# Designing a minibinder for a Thermus thermophilus acetyltransferase

The target is a probable acetyltransferase and phosphonate metabolism protein from Thermus thermophilus.

Target sequence, possibly one domain of the protein: MPWPDPIVAPTARVRGSQLARYTCVGEESVLEESVLGDYSYVMERCFLQNAHLGRFVSVAAHVCLGAPEHPLDRPSTHHFTYRSAQYGLGEDGKAFFHWRGLQKVEVDHDVWIGHGAVVLAGVRIGRGAVVGAGSVVTRDVPPYRASGPTSPPWSTSSW

Starting binder: SREERRRIALQKLEQMEWFWLVFKGEVPLSSGPEARLTPEQKARVEADPEFQAIKAEMLKEFDA

All structures here are computed, and every verdict on binding is a prediction drawn from them rather than a measurement.

## Along the binder's first and third helices

Q: Imagine a variant that differs from the starting binder, our first reference, by Q11A, F23H and M58Y. In helix 1, Gln11 has no steady contact, while Phe23 rests on target Pro4, Ile7, Tyr22, Thr23 and Cys24. Met58, in helix 3, lies against target Phe56. How would affinity compare?

A: Predicted affinity is higher, and this variant becomes the reference. Ala11 grazes target Trp112 and Trp154. His23 gives up Pro4 but hydrogen-bonds to the Tyr22 backbone. Tyr58 keeps Phe56 and adds packing and a hydrogen bond to target Asp110. The new bonds may help, but the three replacements arrive together, so none can claim the credit yet.

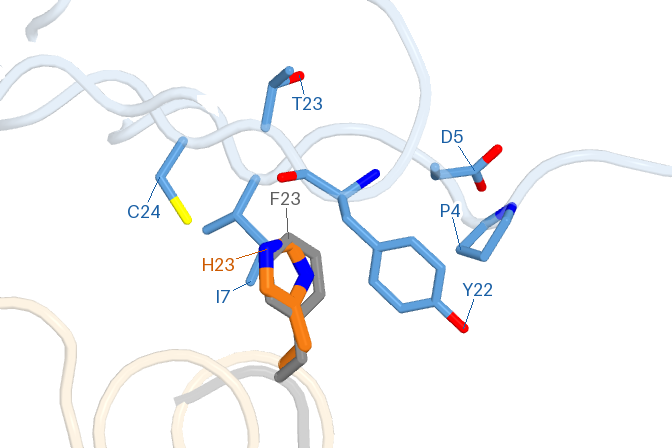
F23H is shown near Pro4, Ile7, Tyr22, Thr23 and Cys24, with the old side chain gray, the new one orange and target residues blue. In every panel, a dashed line is a polar contact in that particular model; only those that persist from model to model count as bonds in the text.

Q: Binder Met16, in helix 1, packs against target Phe56. How does M16V affect the favourability of binding?

A: It is predicted to go down. Val16 only brushes Phe56, probably because its short, branched side chain lacks methionine's flexible reach. Met16 stays.

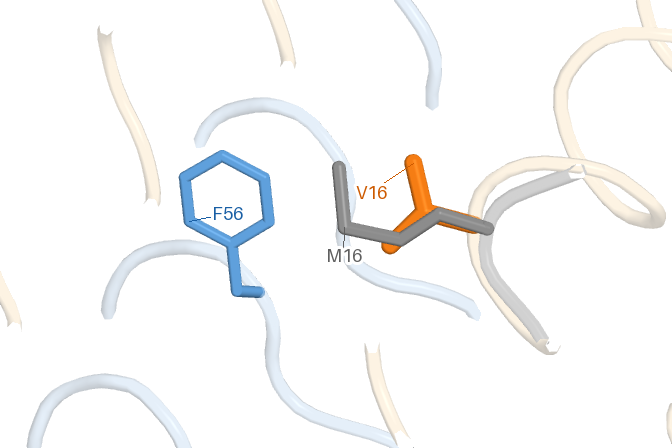
M16V is shown beside target Phe56.

Q: Binder His23 touches target Ile7, Tyr22, Thr23 and Cys24 and bonds to the Tyr22 backbone. Does H23Y send binding up, down or nowhere?

A: Up, by a large predicted margin, and this variant becomes the reference. Tyr23 packs on target Pro4, Ile7 and Tyr22 and hydrogen-bonds to the backbone of Asp5. Tyrosine seems to combine two virtues: a ring that reaches Pro4, as phenylalanine's did, and a hydroxyl that can bond to an exposed backbone.

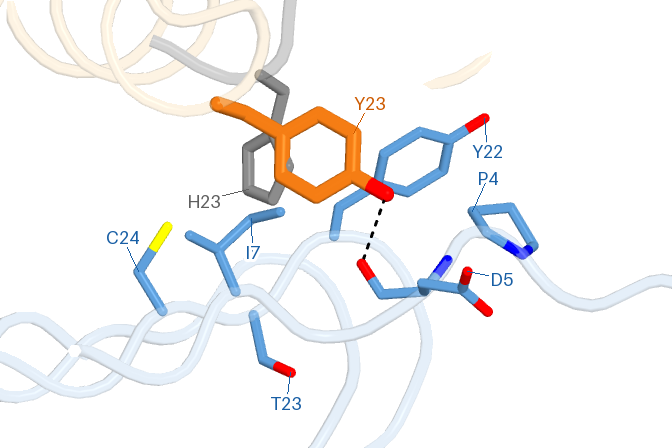
H23Y is shown with target Pro4, Asp5, Ile7 and Tyr22.

Q: Binder Arg7, in helix 1, grazes target Trp154, and Tyr23 holds the patch around Pro4 and Asp5. Glu57, in helix 3, forms salt bridges with target Arg21 and Arg55, though it also lies near the like-charged Asp38. Following R7L, Y23H and E57T, how does the binder compare with the reference?

A: It is predicted to bind far worse, so the reference stands. Leu7 still only grazes Trp154, His23 lets go of Pro4 and Asp5, and Thr57 loses both salt bridges. The previous comparison makes His23 a likely contributor, but the shares of the other two replacements are unknown.

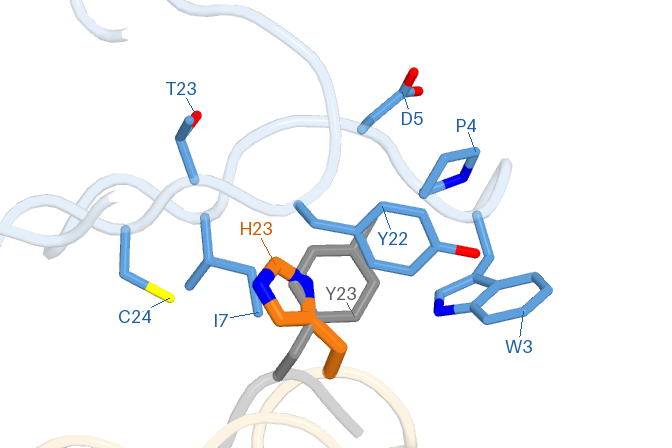
Y23H is shown with target Pro4, Asp5, Ile7, Tyr22, Thr23 and Cys24.

## Around target Asp110 and Tyr41

Q: Binder Lys12, in helix 1, forms a salt bridge with target Asp110, bonds to the Phe56 backbone and packs on Trp112. Is it true that K12E would impair recognition?

A: Not true; predicted recognition stays about steady, and Lys12 is kept. Glu12 loses all three contacts and puts a negative charge near Asp110. That would normally be unfavourable, so the contacts do not explain the outcome.

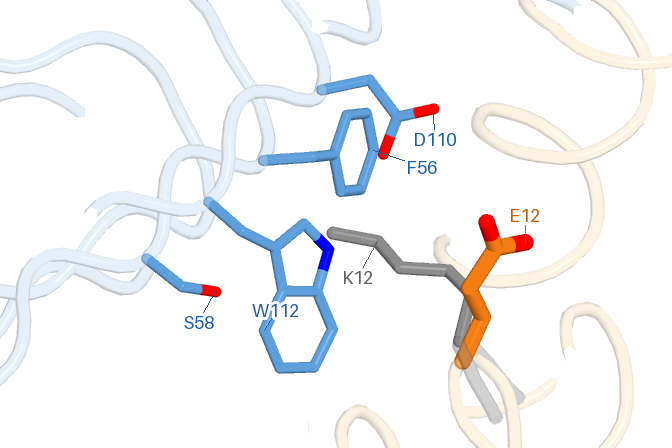
K12E is shown with target Phe56, Ser58, Asp110 and Trp112.

Q: How does K12D, which gives that same lysine's place beside target Phe56, Asp110 and Trp112 to a shorter acid, alter the interaction?

A: It leaves the modelled interaction essentially unaltered, and the reference is unchanged. Asp12 also sits near Asp110 without replacing the lysine's bonds. Taken together, the two acids suggest that position 12 contributes less than its contacts imply.

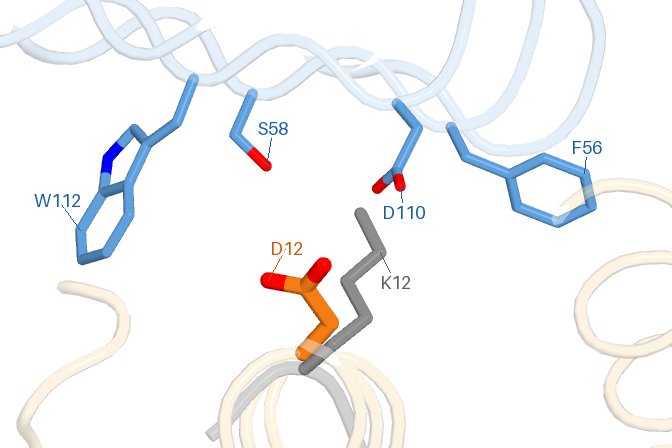
K12D is shown with target Phe56, Ser58, Asp110 and Trp112.

Q: Binder Trp18, in helix 1, packs on target Tyr41. Imagine a version that differs only by W18Y. How would its affinity compare?

A: Predicted affinity is far lower, so Trp18 stays. Tyr18 finds no steady contact. Binder Phe19 also comes away from target Tyr22 and Tyr39, and binder Leu29 from Tyr41. Tryptophan's broad double ring may both reach Tyr41 and help seat its neighbours, which a smaller aromatic apparently cannot do.

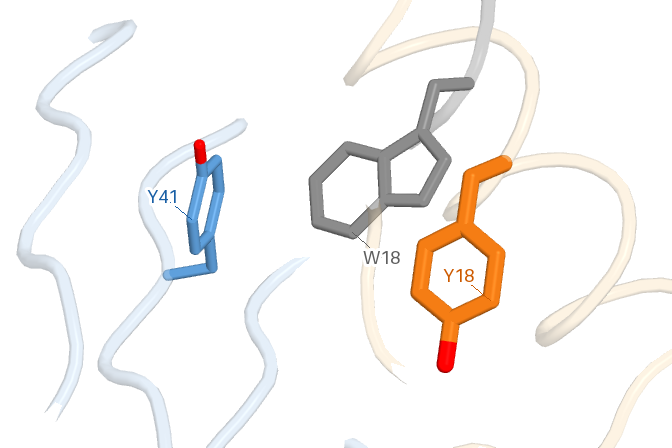
W18Y is shown beside target Tyr41.

Q: Binder Leu29, in the loop, packs on target Tyr41 and Met43. In helix 3, Phe51 brushes target Tyr39, and Ile54 lies against Tyr22, Tyr39 and Phe56. How do L29T, F51A and I54Q together affect the favourability of binding?

A: It is predicted to fall steeply, and the variant is set aside. The binder cannot be placed on the target with confidence, so there are no new contacts to interpret. Making three hydrophobic side chains smaller or more polar could damage the interface or the binder's own fold, and no single replacement can be blamed.

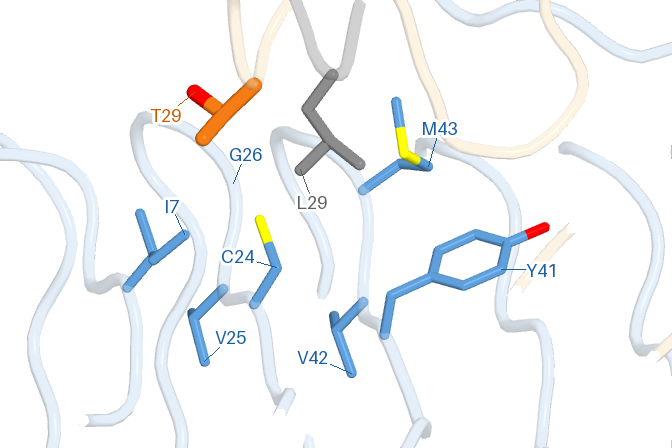
L29T is shown with target Cys24, Tyr41, Val42 and Met43.

## Near target Arg55, Trp154 and Phe56

Q: Binder Glu61, in helix 3, packs against target Arg55 and forms a salt bridge with it, while its backbone bonds to target Arg127. Is binding up, down or flat with E61A?

A: Flat, as predicted, so Glu61 is retained. Ala61 loses Arg55 but keeps the backbone bond, which needs no particular side chain. The salt bridge may be worth little because it lies near the end of the binder, where water can compete for both charges.

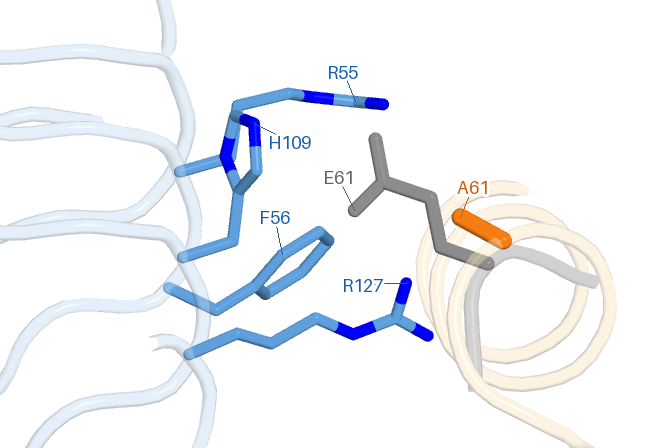
E61A is shown with target Arg55, Phe56, His109 and Arg127.

Q: Binder Arg7 makes only glancing contact with target Trp154. Following R7Y, how does the binder compare with the reference?

A: It is predicted to bind comparably, and Arg7 stays. Tyr7 has no steady contact, and binder Ile8 slips off Trp154. Arginine, leucine and tyrosine all fail to engage the target much from here, which suggests a peripheral position.

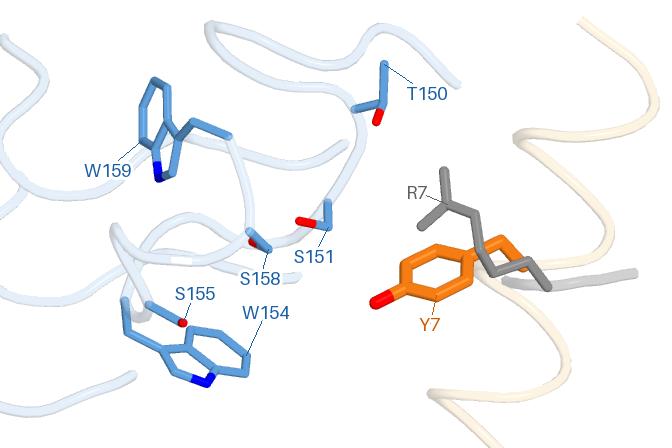
R7Y is shown near target Thr150, Ser151, Trp154 and Ser155.

Q: Binder Glu34, in the loop, lightly touches target Trp154. Would E34G impair recognition?

A: No; predicted recognition holds roughly steady, and the reference remains. Gly34 touches Trp154 just as lightly, so the glutamate side chain was probably adding little.

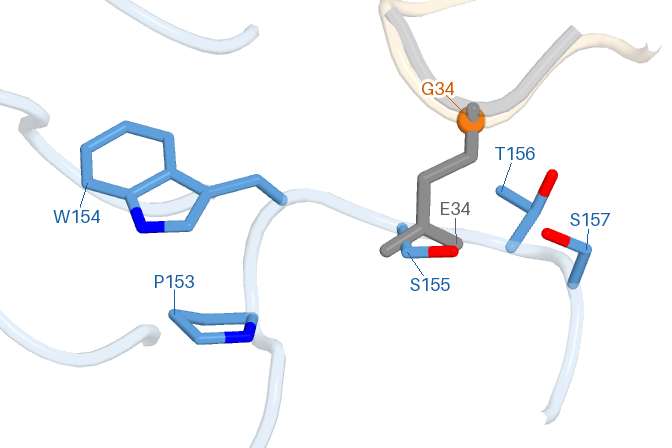
E34G is shown with target Pro153, Trp154, Ser155 and Ser157.

Q: Binder Tyr58 packs on target Phe56 and Asp110 and hydrogen-bonds to the latter. How does Y58M, which restores the starting residue, alter the interaction?

A: The modelled interaction is greatly diminished, so Tyr58 stays. Met58 keeps Phe56 but loses Asp110. This isolates one replacement from the first variant and shows its value in the current reference. Tyrosine probably suits the site because it offers a ring to the aromatic neighbour and a hydroxyl to the acidic one.

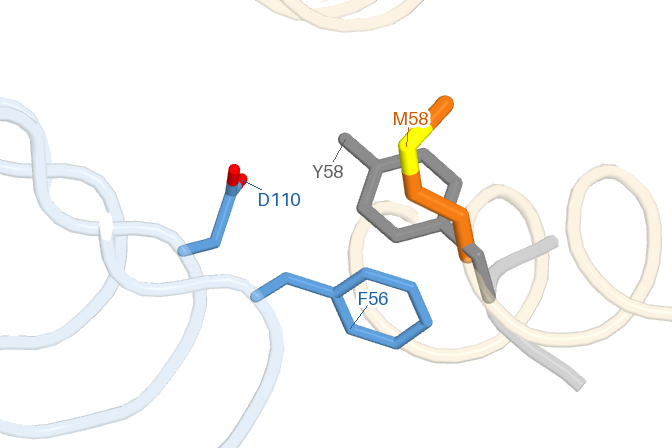
Y58M is shown with target Phe56 and Asp110.

Q: Binder Phe19, in helix 1, nestles among target Tyr22, Thr23, Cys24, Tyr39 and Tyr41. Leu29 covers target Tyr41 and Met43, and Tyr58 spans Phe56 and Asp110. How would a variant with F19N, L29F and Y58M compare in affinity?

A: Its predicted affinity is far lower, with no reliable bound arrangement, and it is not carried forward. A small polar asparagine seems a poor substitute for a ring among three tyrosines. However, Y58M is already costly alone, so this variant cannot tell us what either of the other replacements does.

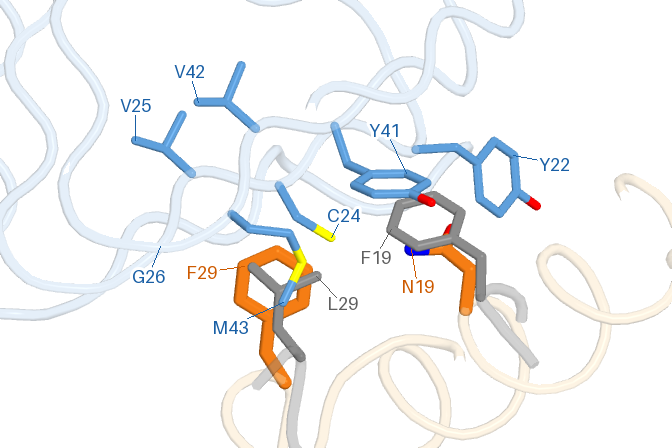
L29F and F19N are shown with target Tyr22, Cys24, Tyr41 and Met43.

## The first helix and the loop

Q: Binder Ile8, in helix 1, packs on target Trp154. How does I8R affect the favourability of binding?

A: It goes up in the prediction, and this variant becomes the reference. Arg8 keeps Trp154, packs on target Gly128, hydrogen-bonds to the backbones of Asp110 and Gly128, and forms a salt bridge with Asp110. Its long stem likely preserves the nonpolar contact while its charged tip reaches partners that isoleucine cannot use.

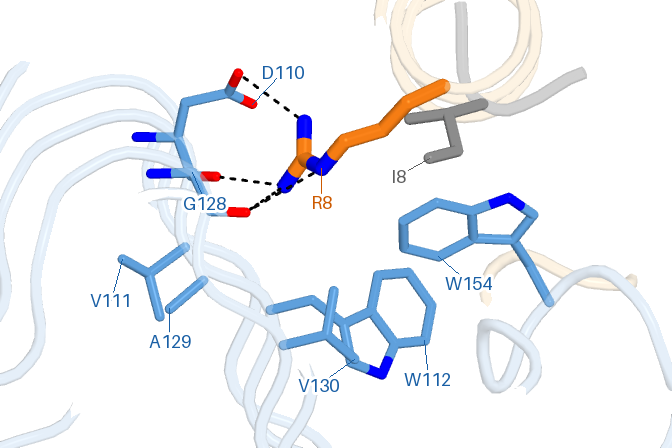
I8R is shown with target Asp110, Gly128 and Trp154.

Q: Binder Leu29 rests on target Tyr41 and Met43. With L29F alone, is binding up, down or flat?

A: Sharply down, by prediction, and Leu29 stays. Phe29 actually touches more of the target, adding Cys24, Gly26 and Val42. Elsewhere, though, binder Arg8 loses its bonds to Asp110 and its packing on Trp154. The bulkier ring may shift how the whole binder sits, so more local contact need not mean a better fit.

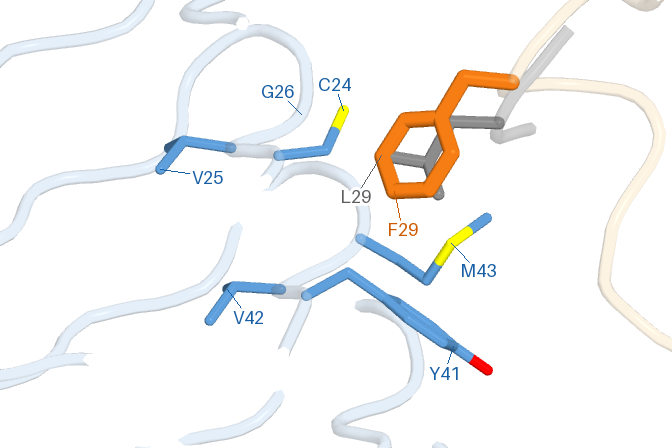
L29F is shown with target Cys24, Gly26, Tyr41, Val42 and Met43.

Q: In the current reference, binder Met16 packs on target Tyr39 and Phe56, and its backbone bonds to Tyr39. Following M16L, how does the binder compare?

A: It is predicted to bind worse, so Met16 is kept. Leu16 holds Phe56 but loses Tyr39. Binder Trp20 also leaves Tyr39, and binder Ile54 leaves Phe56. Both valine and leucine are branched, so methionine's slender, flexible chain may be what fits among these rings.

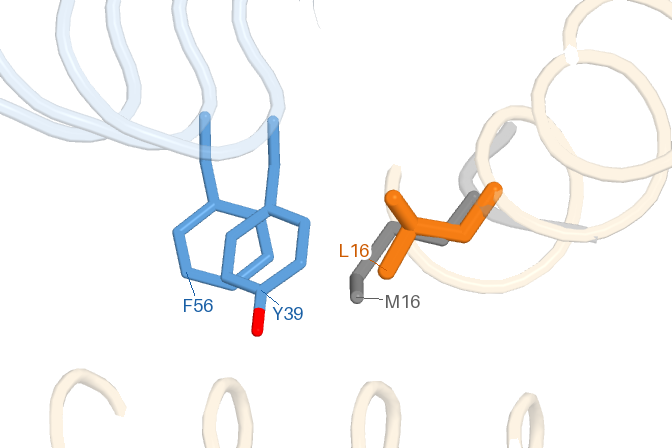
M16L is shown with target Tyr39 and Phe56.

Q: Binder Arg8 bonds to target Asp110 and Gly128 and leans on Trp154. Is it true that R8H would impair recognition?

A: True; predicted recognition is impaired, and Arg8 stays. His8 still hydrogen-bonds to Asp110 and packs on target Gly128 and Tyr144. It lacks the salt bridge, the bond to the Gly128 backbone and the Trp154 contact. Being shorter and mostly uncharged, histidine seems able to do only part of arginine's job.

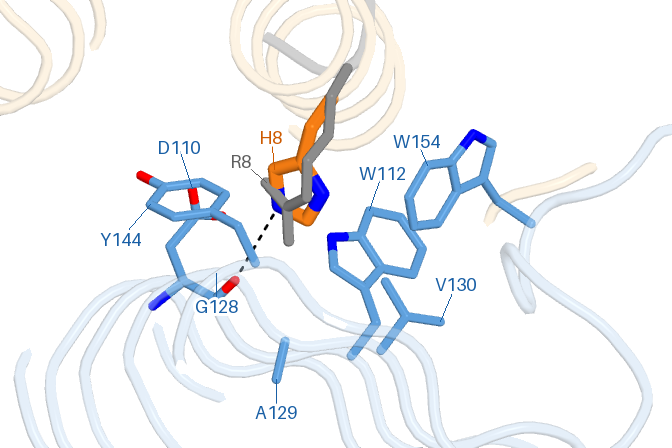
R8H is shown with target Asp110, Gly128, Tyr144 and Trp154.

Q: How does L29Q, replacing the loop leucine that covers target Tyr41 and Met43, alter the interaction?

A: The predicted interaction is much diminished, and the reference holds. Gln29 keeps Met43 and gains a hydrogen bond to the backbone of target Val42, but loses Tyr41. That bond apparently cannot make up for placing a polar amide on a largely nonpolar patch.

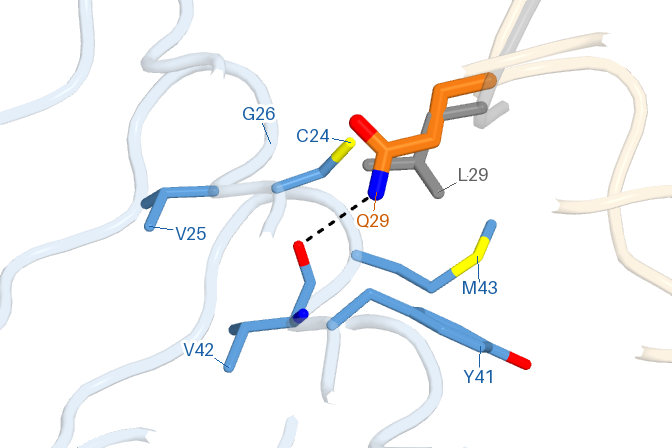
L29Q is shown with target Tyr41, Val42 and Met43.

Q: Imagine instead that the leucine on target Tyr41 and Met43 undergoes the replacement L29R. How would affinity compare?

A: Predicted affinity is far lower, so Leu29 remains. Arg29 leaves both partners to pack on target Ala9 and Cys24 and form a salt bridge with Glu27. With an aromatic, a polar and a charged replacement all faring badly, the site seems to need leucine's size as well as its nonpolar character.

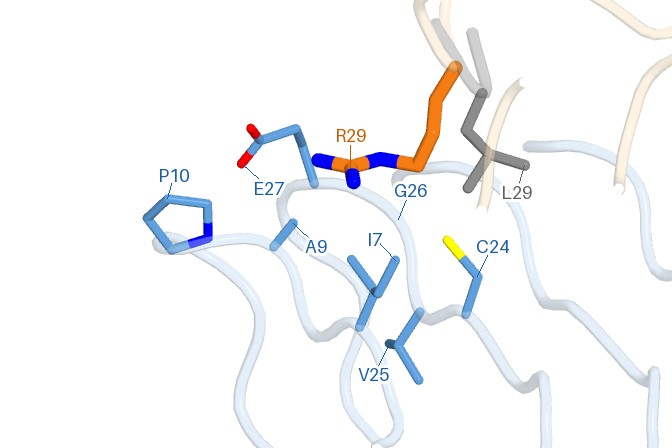
L29R is shown with target Ala9, Cys24 and Glu27.

## What this target wants from a binder

The best design carries I8R, Q11A, F23Y and M58Y. It is predicted to bind far better than the starting binder, with a confidently modelled interface.

Final binder: SREERRRRALAKLEQMEWFWLVYKGEVPLSSGPEARLTPEQKARVEADPEFQAIKAEYLKEFDA

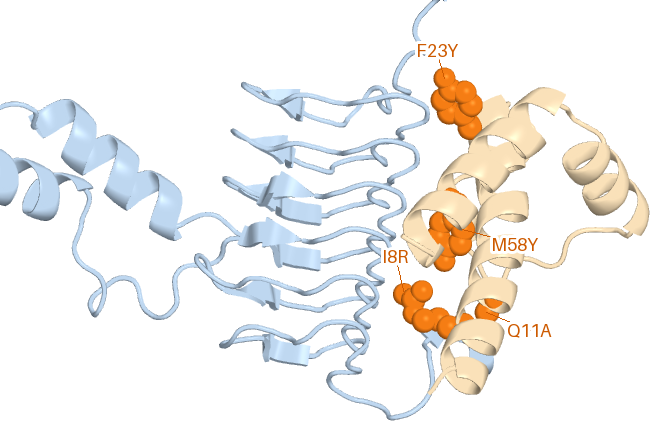
The final complex is shown with the target pale blue, the binder pale orange and the side chains that differ from the start as orange spheres.

The predictions favor side chains that pack and bond at the same time. On the binder, these are Tyr23 at target Pro4 and Asp5, Tyr58 across target Phe56 and Asp110, and Arg8 between target Asp110, Gly128 and Trp154.

On the target's aromatic surface, they favor closely fitted hydrophobic residues: a broad Trp18 against Tyr41, an unbranched Met16 against Tyr39 and Phe56, and a medium-sized Leu29 over Tyr41 and Met43. Binder Phe19 and Ile54 also pack on this surface, and Glu57 pairs with target Arg21 and Arg55. These three, like Ala11, are never changed alone, so their individual worth is uncertain.

Binder positions 7, 12, 34 and 61 tolerate the replacements tried, even where a salt bridge is lost. The predictions argue against branching at 16, a smaller ring at 18, histidine at 8 or 23, methionine at 58, and a bulky, polar or charged residue at 29, even when it brings new contacts of its own.